# Substitutions in a minibinder against a DUF6950 protein

The target is a DUF6950 domain-containing protein from Alphaproteobacteria.

Target sequence: MSRAMQLIDYLDAVRAKRFRPGSHDCGMYVAGWVKVATGVDHGERWRGRYRSMAGLTRVMAQDGFASHVDYIASLFPEIPPAVAQVGDLAVCEGSAMGIFASDRVFVLRPDGLGHLSRLKAERAFQI

Starting binder sequence: DEEELTPEEKKALEEAREMVKQGKSREEIRKYIVKQLKKHGTNFAFKLYMMVQKIEKELKKKQ

Predicted complex (target, then binder):
């Protein structure tokens, strides 16, 4: 199965889930995709340990990470956004995590799963 | 943004739109997206998926 269809299947599987910090938020949504792509659940360590994005920052600081982006940077090599491929991770809008599709990045926000131009990605990580 | 689609791509989009409106199963729609990915490539497959999702959300709001 192509990486593109793996991602489409994943986006479809989570399309109706409600935004809930600690279980389904921009970080956990990306962690779910990484689990599909690599078999490793990097969100397991944090799931259920916070109920707000400020709470996530505090929990991560307790474990030695400045932010969820810092945690991701410790796991995957950073690459220029221009060379990111389907399924690679994006940072958009300061700190929101997303997933590169072809010409869009899919980002989970409080109002649901959306997408924006890949040109808006500020950082990228290869998975 | 508003890239001109080929006639074949426009036909595929319209066929997919009709499948969603007819209530085709998620597996039937998925198989169609796989077919279109093979024919027209990754960018079109994501355009098709985004259109499918938009229509499904619109239909659910009417319910």
């Amino acid at each position: 199965m192509s990486r593109a269809m793996q991602l489409i299947d994943y986006l479809d599987a989570v399309r109706a889930k409600r935004f809930r910090p600690g279980s389904h938020d921009c970080g956990m949504y990306v962690a779910g995709w990484v689990k599909v792509a690599t078999g490793v659940d990097h969100g397991e360590r944090w799931r259920g340990r916070y109920r707000s994005m400020a709470g996530l920052t505090r929990v991560m600081a307790q474990d030695g990470f400045a932010s969820h982006v810092d945690y991701i940077a410790s796991l995957f090599p950073e690459i220029p956004p221009a060379v990111a491929q389907v399924g690679d991770l994006a940072v958009c809008e300061g700190s929101a995590m997303g997933i590169f599709a072809s010409d869009r990045v899919f980002v989970l926000r409080p109002d649901g799963l959306g997408h924006l131009s890949r040109l808006k990605a500020e950082r990228a990580f290869q998975i | 943004d508003e890239e001109e689609l080929t006639p074949e791509e426009k036909k595929a989009l319209e066929e997919a739109r009709e499948m969603v409106k007819q209530g085709k199963s998620r597996e039937e729609i998925r198989k169609y997206i796989v077919k279109q990915l093979k024919k027209h490539g990754t960018n079109f497959a994501f355009k098709l998926y985004m259109m499918v999702q938009k229509i499904e959300k619109e239909l659910k709001k009417k319910q």

All structures here are computer models, and the binding effects are predicted from them rather than measured.

## Design 1: R26M and R30V

In the binder's second helix, R26 forms a salt bridge with target D12 and lies against the like-charged R15. Binder R30 rests on target M5 and D9, pairing with the charge of D9. Predicted binding after R26M and R30V is far worse than that of the starting design, which remains the baseline.

The variant cannot be placed reliably on the target. Removing two positive charges opposite acidic residues is a plausible cause, though their effects cannot be separated.

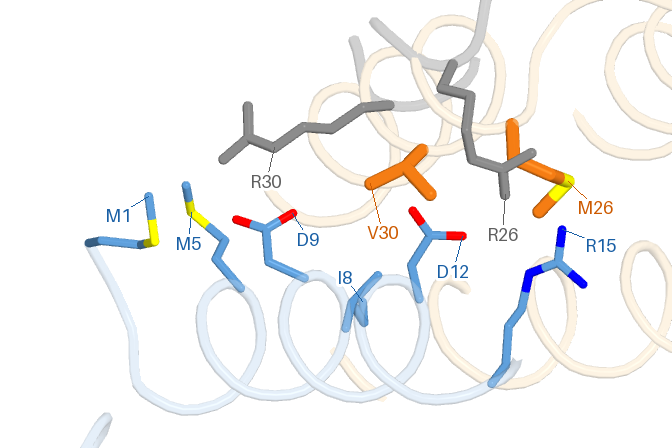
R26M and R30V near target M5, D9, D12 and R15, with old side chains in gray, new ones in orange and target residues in blue. These views use one predicted model apiece and draw its polar contacts as dashes; the text follows the consensus of the predictions, so the two can differ.

## Design 2: T42L and Y49D

In the binder's third helix, T42 touches target A4, while Y49 covers target I8, L11 and D12 and hydrogen-bonds to the side chain and backbone of D12. For the variant with T42L and Y49D, we'd expect binding to be much weaker than the baseline's, and neither substitution is kept.

No dependable bound arrangement emerges. Aspartate replaces a broad ring with a negative charge near target D12, a likely penalty, although T42L may contribute.

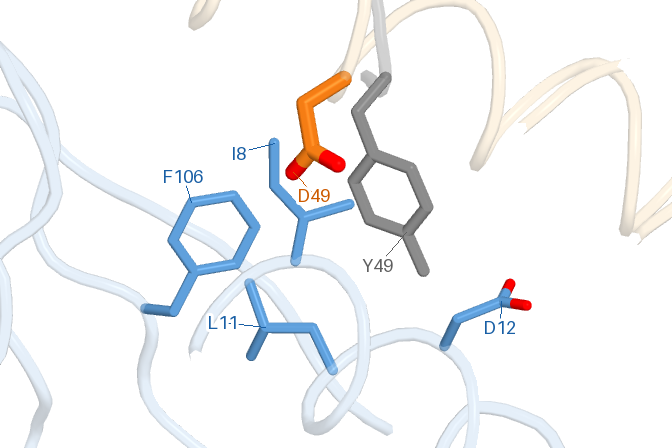
Y49D, overlaid on the earlier design's pose, with target I8, L11, D12 and F106.

## Design 3: V34A

Binder V34, in the second helix, sits against target M5. The model suggests that V34A leaves affinity for the target higher than before, and this design becomes the baseline.

Alanine still touches M5, and binder L37 now reaches target A4. The smaller side chain may let the helix settle more comfortably against the target.

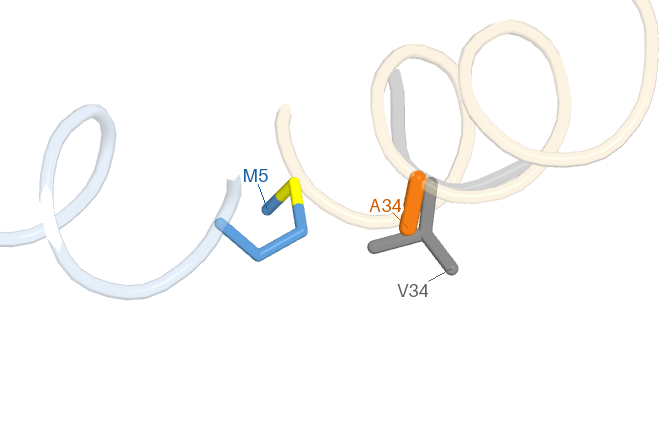
V34A beside target M5.

## Design 4: M50I and Q53M

In the third helix, binder M50 contacts the target strand residues R104, F106 and H115, while Q53 only grazes target R15. The variant with M50I and Q53M is predicted to bind more tightly than the baseline, and both substitutions are carried forward.

I50 keeps the same partners, and M53 lies against target R15, F106 and L113. A flexible, nonpolar methionine plausibly suits this patch better than glutamine, but isoleucine may share the credit.

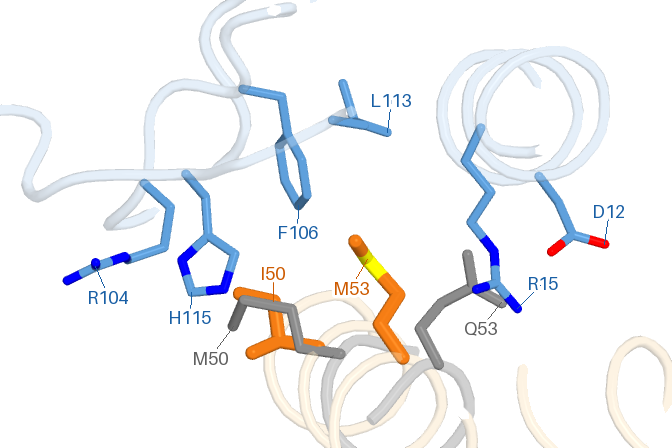
M50I and Q53M with target R15, R104, F106, L113 and H115.

## Design 5: A34I and E56L

Binder A34 touches target M5, and E56, in the third helix, forms a salt bridge with target R15. Computed binding after A34I and E56L is far worse than that of the baseline, so both are dropped.

I34 still meets M5, but L56 only brushes R15. New contacts from binder R26 to the target D12 backbone and from binder I33 to target I8 do not compensate. The lost charge pair and the extra bulk at position 34 could both be costly.

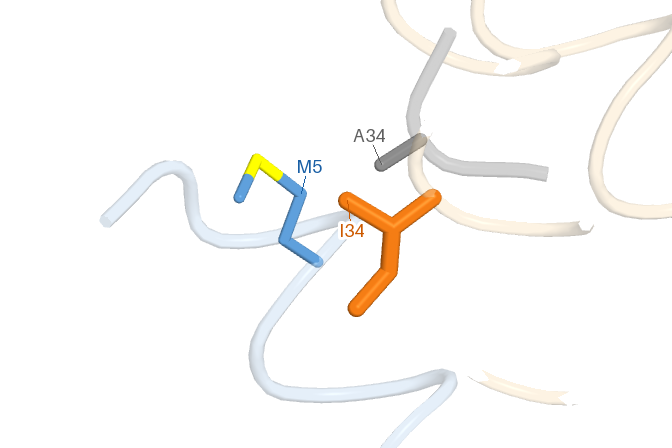
A34I beside target M5.

## Design 6: A34W and N43S

Binder A34 rests on target M5, while N43, early in the third helix, hydrogen-bonds to target loop residue S102. With A34W and N43S, we'd expect weaker binding than the baseline's, and the pair is set aside.

W34 stays on M5, and binder R30 gains a salt bridge to target D12. S43 loses the hydrogen bond and scarcely reaches target S102 and D103. Serine may be too short, tryptophan too large, or both.

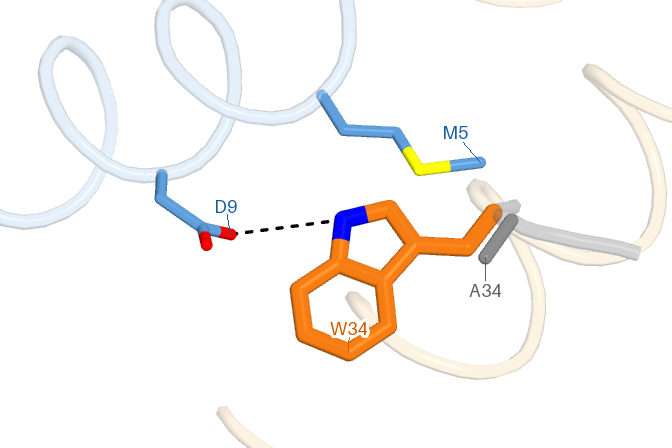
A34W with target M5 and D9.

## Design 7: N43D and Y49F

Binder N43 hydrogen-bonds to target S102. Binder Y49 lies over target I8, L11 and D12, with hydrogen bonds to D12 and, in this baseline, R15. The model suggests that N43D and Y49F leave affinity about where it was, so the baseline stands.

D43 keeps the bond to S102. F49 loses tyrosine's hydrogen bonds but touches target I8, L11, D12, R15 and F106. Binder R26 also gains a bond to the D12 backbone, and binder I33 reaches I8. The ring appears to matter more than its hydroxyl.

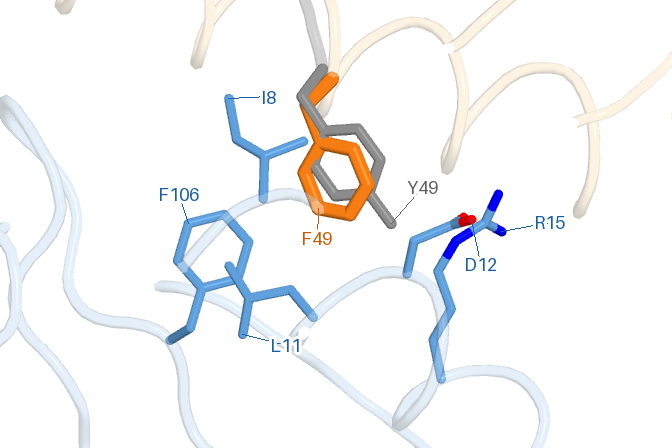
Y49F with target I8, L11, D12, R15 and F106.

## Design 8: N43D and Y49H

Here N43D, at the binder's link to target S102, is paired with Y49H, replacing the tyrosine that covers target I8 and L11 and bonds to D12 and R15. By the prediction, this variant may well bind less tightly than the baseline, and it is not adopted.

D43 again holds S102. H49 touches target I8, L11 and F106 but loses D12 and R15. Only position 49 differs from design 7, which points to histidine, probably because its smaller, more polar ring covers the patch less well.

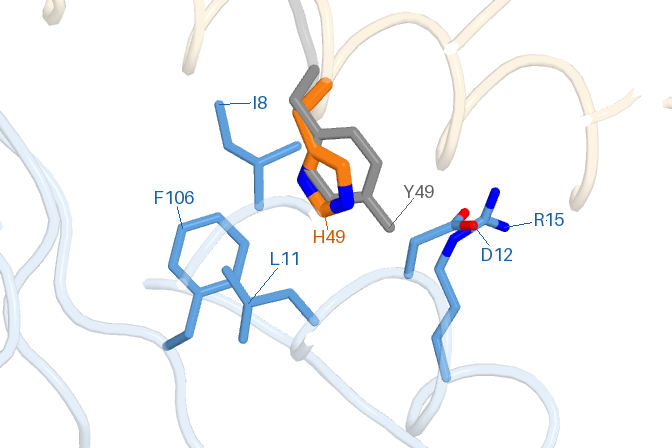
Y49H with target I8, L11, D12, R15 and F106.

## Design 9: N43D

On its own, N43D puts a negative charge where the binder's asparagine touches and hydrogen-bonds to target S102. Modelled binding is on par with that of the baseline, which retains N43.

Aspartate preserves both interactions, consistent with an oxygen accepting the hydrogen bond in either residue. Binder F46 gains contact with S102 and binder K47 forms a salt bridge with target D103, without any evident net benefit.

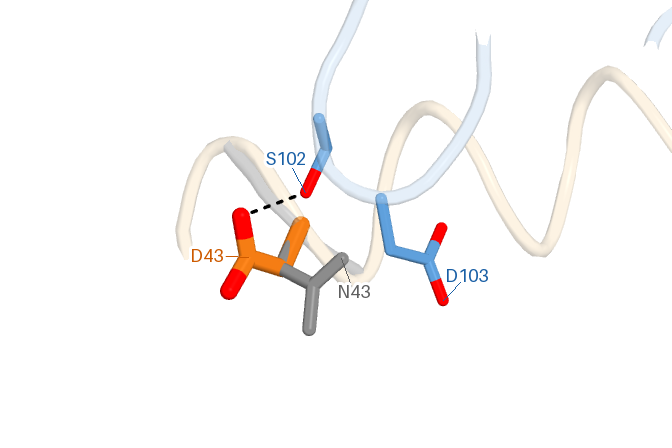
N43D beside target S102 and D103.

## Design 10: Y49R and M53F

Binder Y49 engages target I8, L11, D12 and R15, and one turn along the helix, M53 meets target R15, F106 and L113. For the variant with Y49R and M53F, we'd expect binding to be weaker than the baseline's. Neither is kept.

R49 forms a salt bridge with D12 but leaves I8 and L11. F53 shifts onto L11, D12 and R15, away from F106 and L113, and binder K60 comes near the like-charged R15. The new salt bridge seems a poor trade for the original nonpolar contacts.

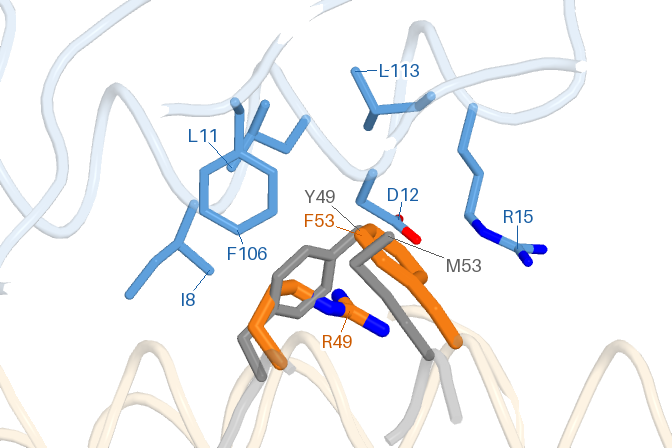
Y49R and M53F with target I8, L11, D12, R15, F106 and L113.

## Design 11: Y49F

Y49F removes only the hydroxyl through which binder Y49 bonds to target D12 and R15. The model suggests that affinity stays roughly where it was, and the baseline keeps tyrosine.

F49 lies against target I8, L11, D12, R15 and F106. The hydrogen bonds apparently add little, perhaps because forming them means giving up similar bonds to water.

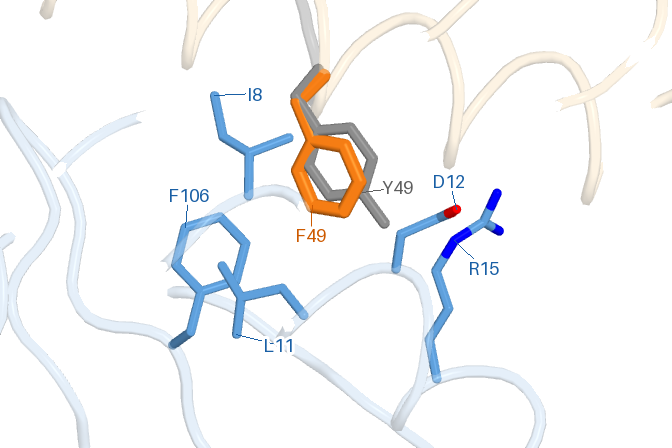
Y49F among target I8, L11, D12, R15 and F106.

## Design 12: R26K and I50F

Binder R26 pairs with target D12 close to R15, while binder I50 sits on target R104, F106 and H115. The variant with R26K and I50F is expected to bind less tightly than the baseline and is discarded.

K26 preserves the salt bridge, but F50 has no consistent contact with the target, and binder E56 ends up near the like-charged D12. A poor fit of the rigid ring against the strands is the likelier explanation, though neither substitution is tested alone.

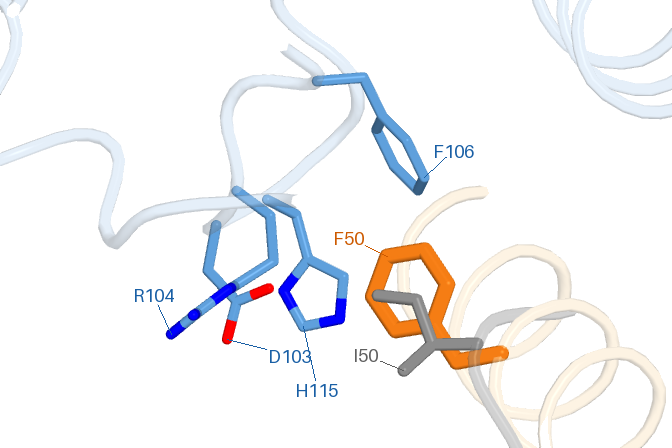
I50F with target D103, R104, F106 and H115.

## Design 13: T42Y and A45M

In the baseline's third helix, T42 lightly touches target A4, V86 and S102, and A45 just reaches target I8. Predicted binding after T42Y and A45M is worse than that of the baseline, which stays unchanged.

Both larger residues make fuller contact, Y42 with target V86 and S102, and M45 with target A4 and I8. These contacts do not explain the loss.

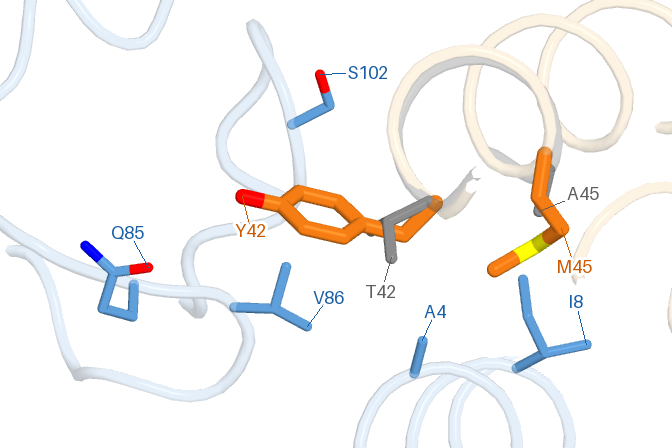
T42Y and A45M with target A4, I8, V86 and S102.

## Design 14: L37E and K61A

Binder L37, in the second helix, lies against target A4 and M5, whereas K61, near the binder's C-terminus, has no lasting target contact. With L37E and K61A, we'd expect stronger binding than the baseline's. Both join V34A, M50I and Q53M in the new baseline.

E37 exchanges leucine's contacts for a hydrogen bond to target S2, binder I33 gains contact with M5, and A61 stays off the interface. A polar residue may suit the target's N-terminal edge, but an indirect effect of K61A cannot be excluded.

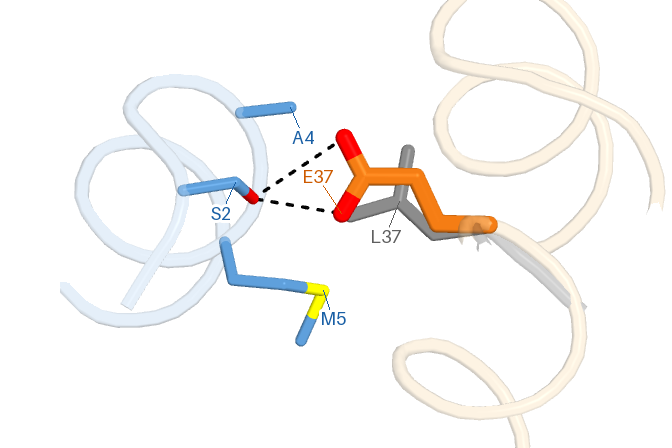
L37E with target S2, A4 and M5.

## Design 15: Y49F

Y49F is now made in the updated baseline, where binder Y49 still covers target I8 and L11 and bonds to D12 and R15. The model puts affinity about where it was, and tyrosine stays.

F49 touches target I8, L11, D12 and F106, while binder M53 loses its contact with F106. The two neighbors seem to redistribute the same surface between them.

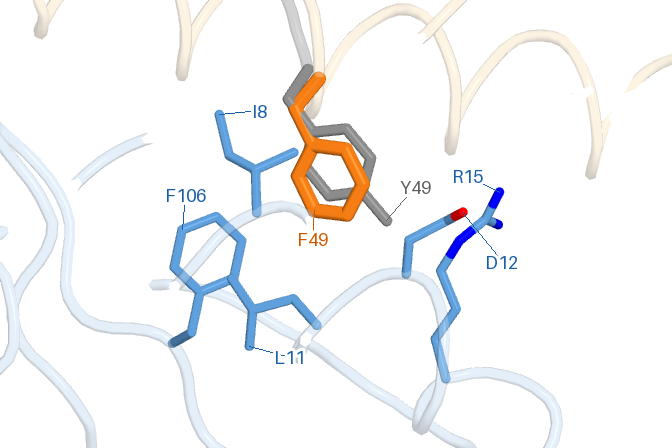
Y49F near target I8, L11, D12, R15 and F106.

## Design 16: K35E

K35E reverses the charge of a residue in the binder's second helix that has no regular partner on the target. Taken alone, this variant is predicted to bind about as tightly as the baseline, and it is not carried forward.

E35 also stays clear of the target, which probably explains why its charge matters so little.

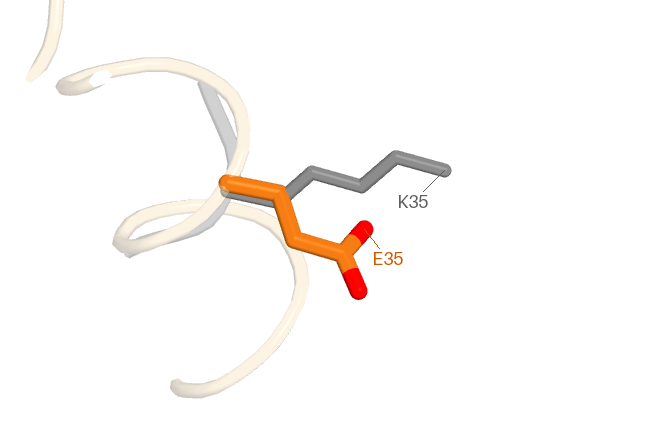
K35E, with no target residue near enough to be shown.

## Design 17: K39R and Y49F

Binder K39, late in the second helix, makes no persistent target contact, while Y49 engages target I8, L11, D12 and R15. Computed binding after K39R and Y49F is on par with that of the baseline, which is retained.

R39 remains away from the interface, and F49 contacts all four of tyrosine's partners plus target F106. This again suggests that either ring serves.

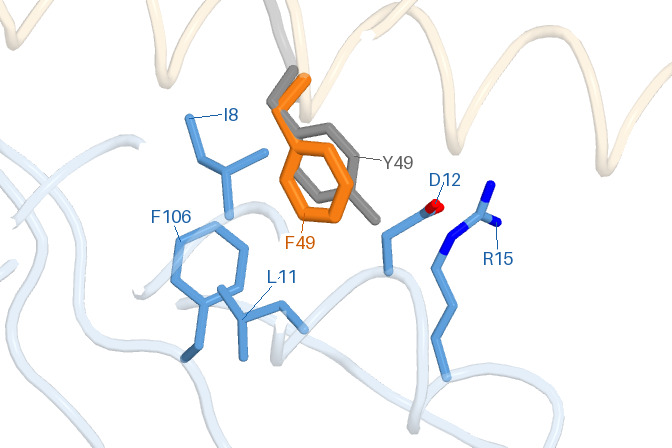
Y49F alongside target I8, L11, D12, R15 and F106.

## Design 18: N43D and E56R

In this baseline, binder N43 hydrogen-bonds to both target S102 and D103, and binder E56 pairs with target R15. For the variant with N43D and E56R, we'd expect weaker binding, so the baseline holds.

D43 keeps only S102. R56 forms a salt bridge with target D12 but sits against the positive R15. Binder R26 gains interactions with target D9 and D12, while binder Y49 loses its bond to R15, M53 leaves R15, and R30 leaves target M5. The charge reversal is the likelier cause, since N43D alone is neutral in design 9, although that baseline has no bond from N43 to D103 to lose.

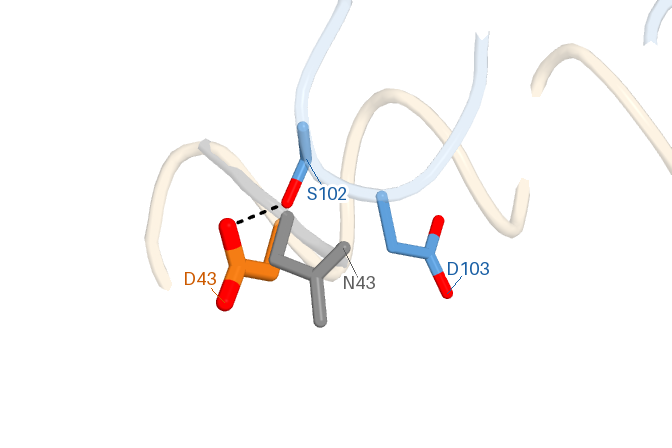
N43D with target S102 and D103.

## Design 19: A34L

A34L enlarges the binder side chain that rests on target M5. The model suggests that it leaves affinity lower than before, and alanine is kept.

L34 still touches M5, but binder R30 loses that contact and binder N43 loses its bond to target D103. Extra bulk here probably shifts the binder's seating, which fits the results with valine and, less directly, isoleucine and tryptophan.

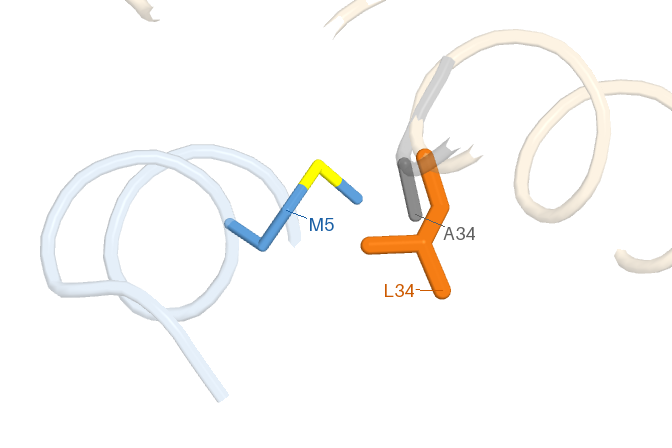
A34L beside target M5.

## Final design: V34A, L37E, M50I, Q53M and K61A

Design 14 is the best overall. It is predicted to bind far better than the starting design, and its interface is modelled with confidence.

Final binder sequence: DEEELTPEEKKALEEAREMVKQGKSREEIRKYIAKQEKKHGTNFAFKLYIMVMKIEKELKAKQ

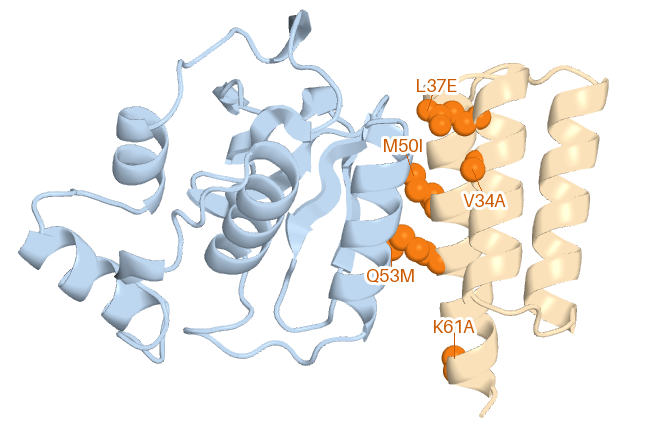
The whole final complex, with the target in pale blue, the binder in pale orange and side chains that differ from the start as orange spheres.

The predictions favor a nonpolar core on the binder's third helix. F46, never varied, contacts target A4, L7, I8, V86 and A101. Position 49 suits tyrosine or phenylalanine over target I8 and L11. Isoleucine at 50 and methionine at 53, favored as a pair, cover target R104, F106, L113 and H115. On the second helix, I33 and A34 meet target M5, with a small side chain preferred at 34.

Around this core, the favored designs complement the target's charges: binder R26 and R30 face target D12 and D9, and binder E56 faces target R15. Asparagine or aspartate at 43 bonds to target S102, and glutamate at 37, introduced together with K61A, bonds to target S2.

The predictions argue most directly against bulk at binder position 34 and histidine at 49. Paired substitutions also caution against making both 26 and 30 nonpolar, removing the negative charge at 56, placing a charge at 49, shortening 43, enlarging 42 and 45, or putting phenylalanine at 50 or 53.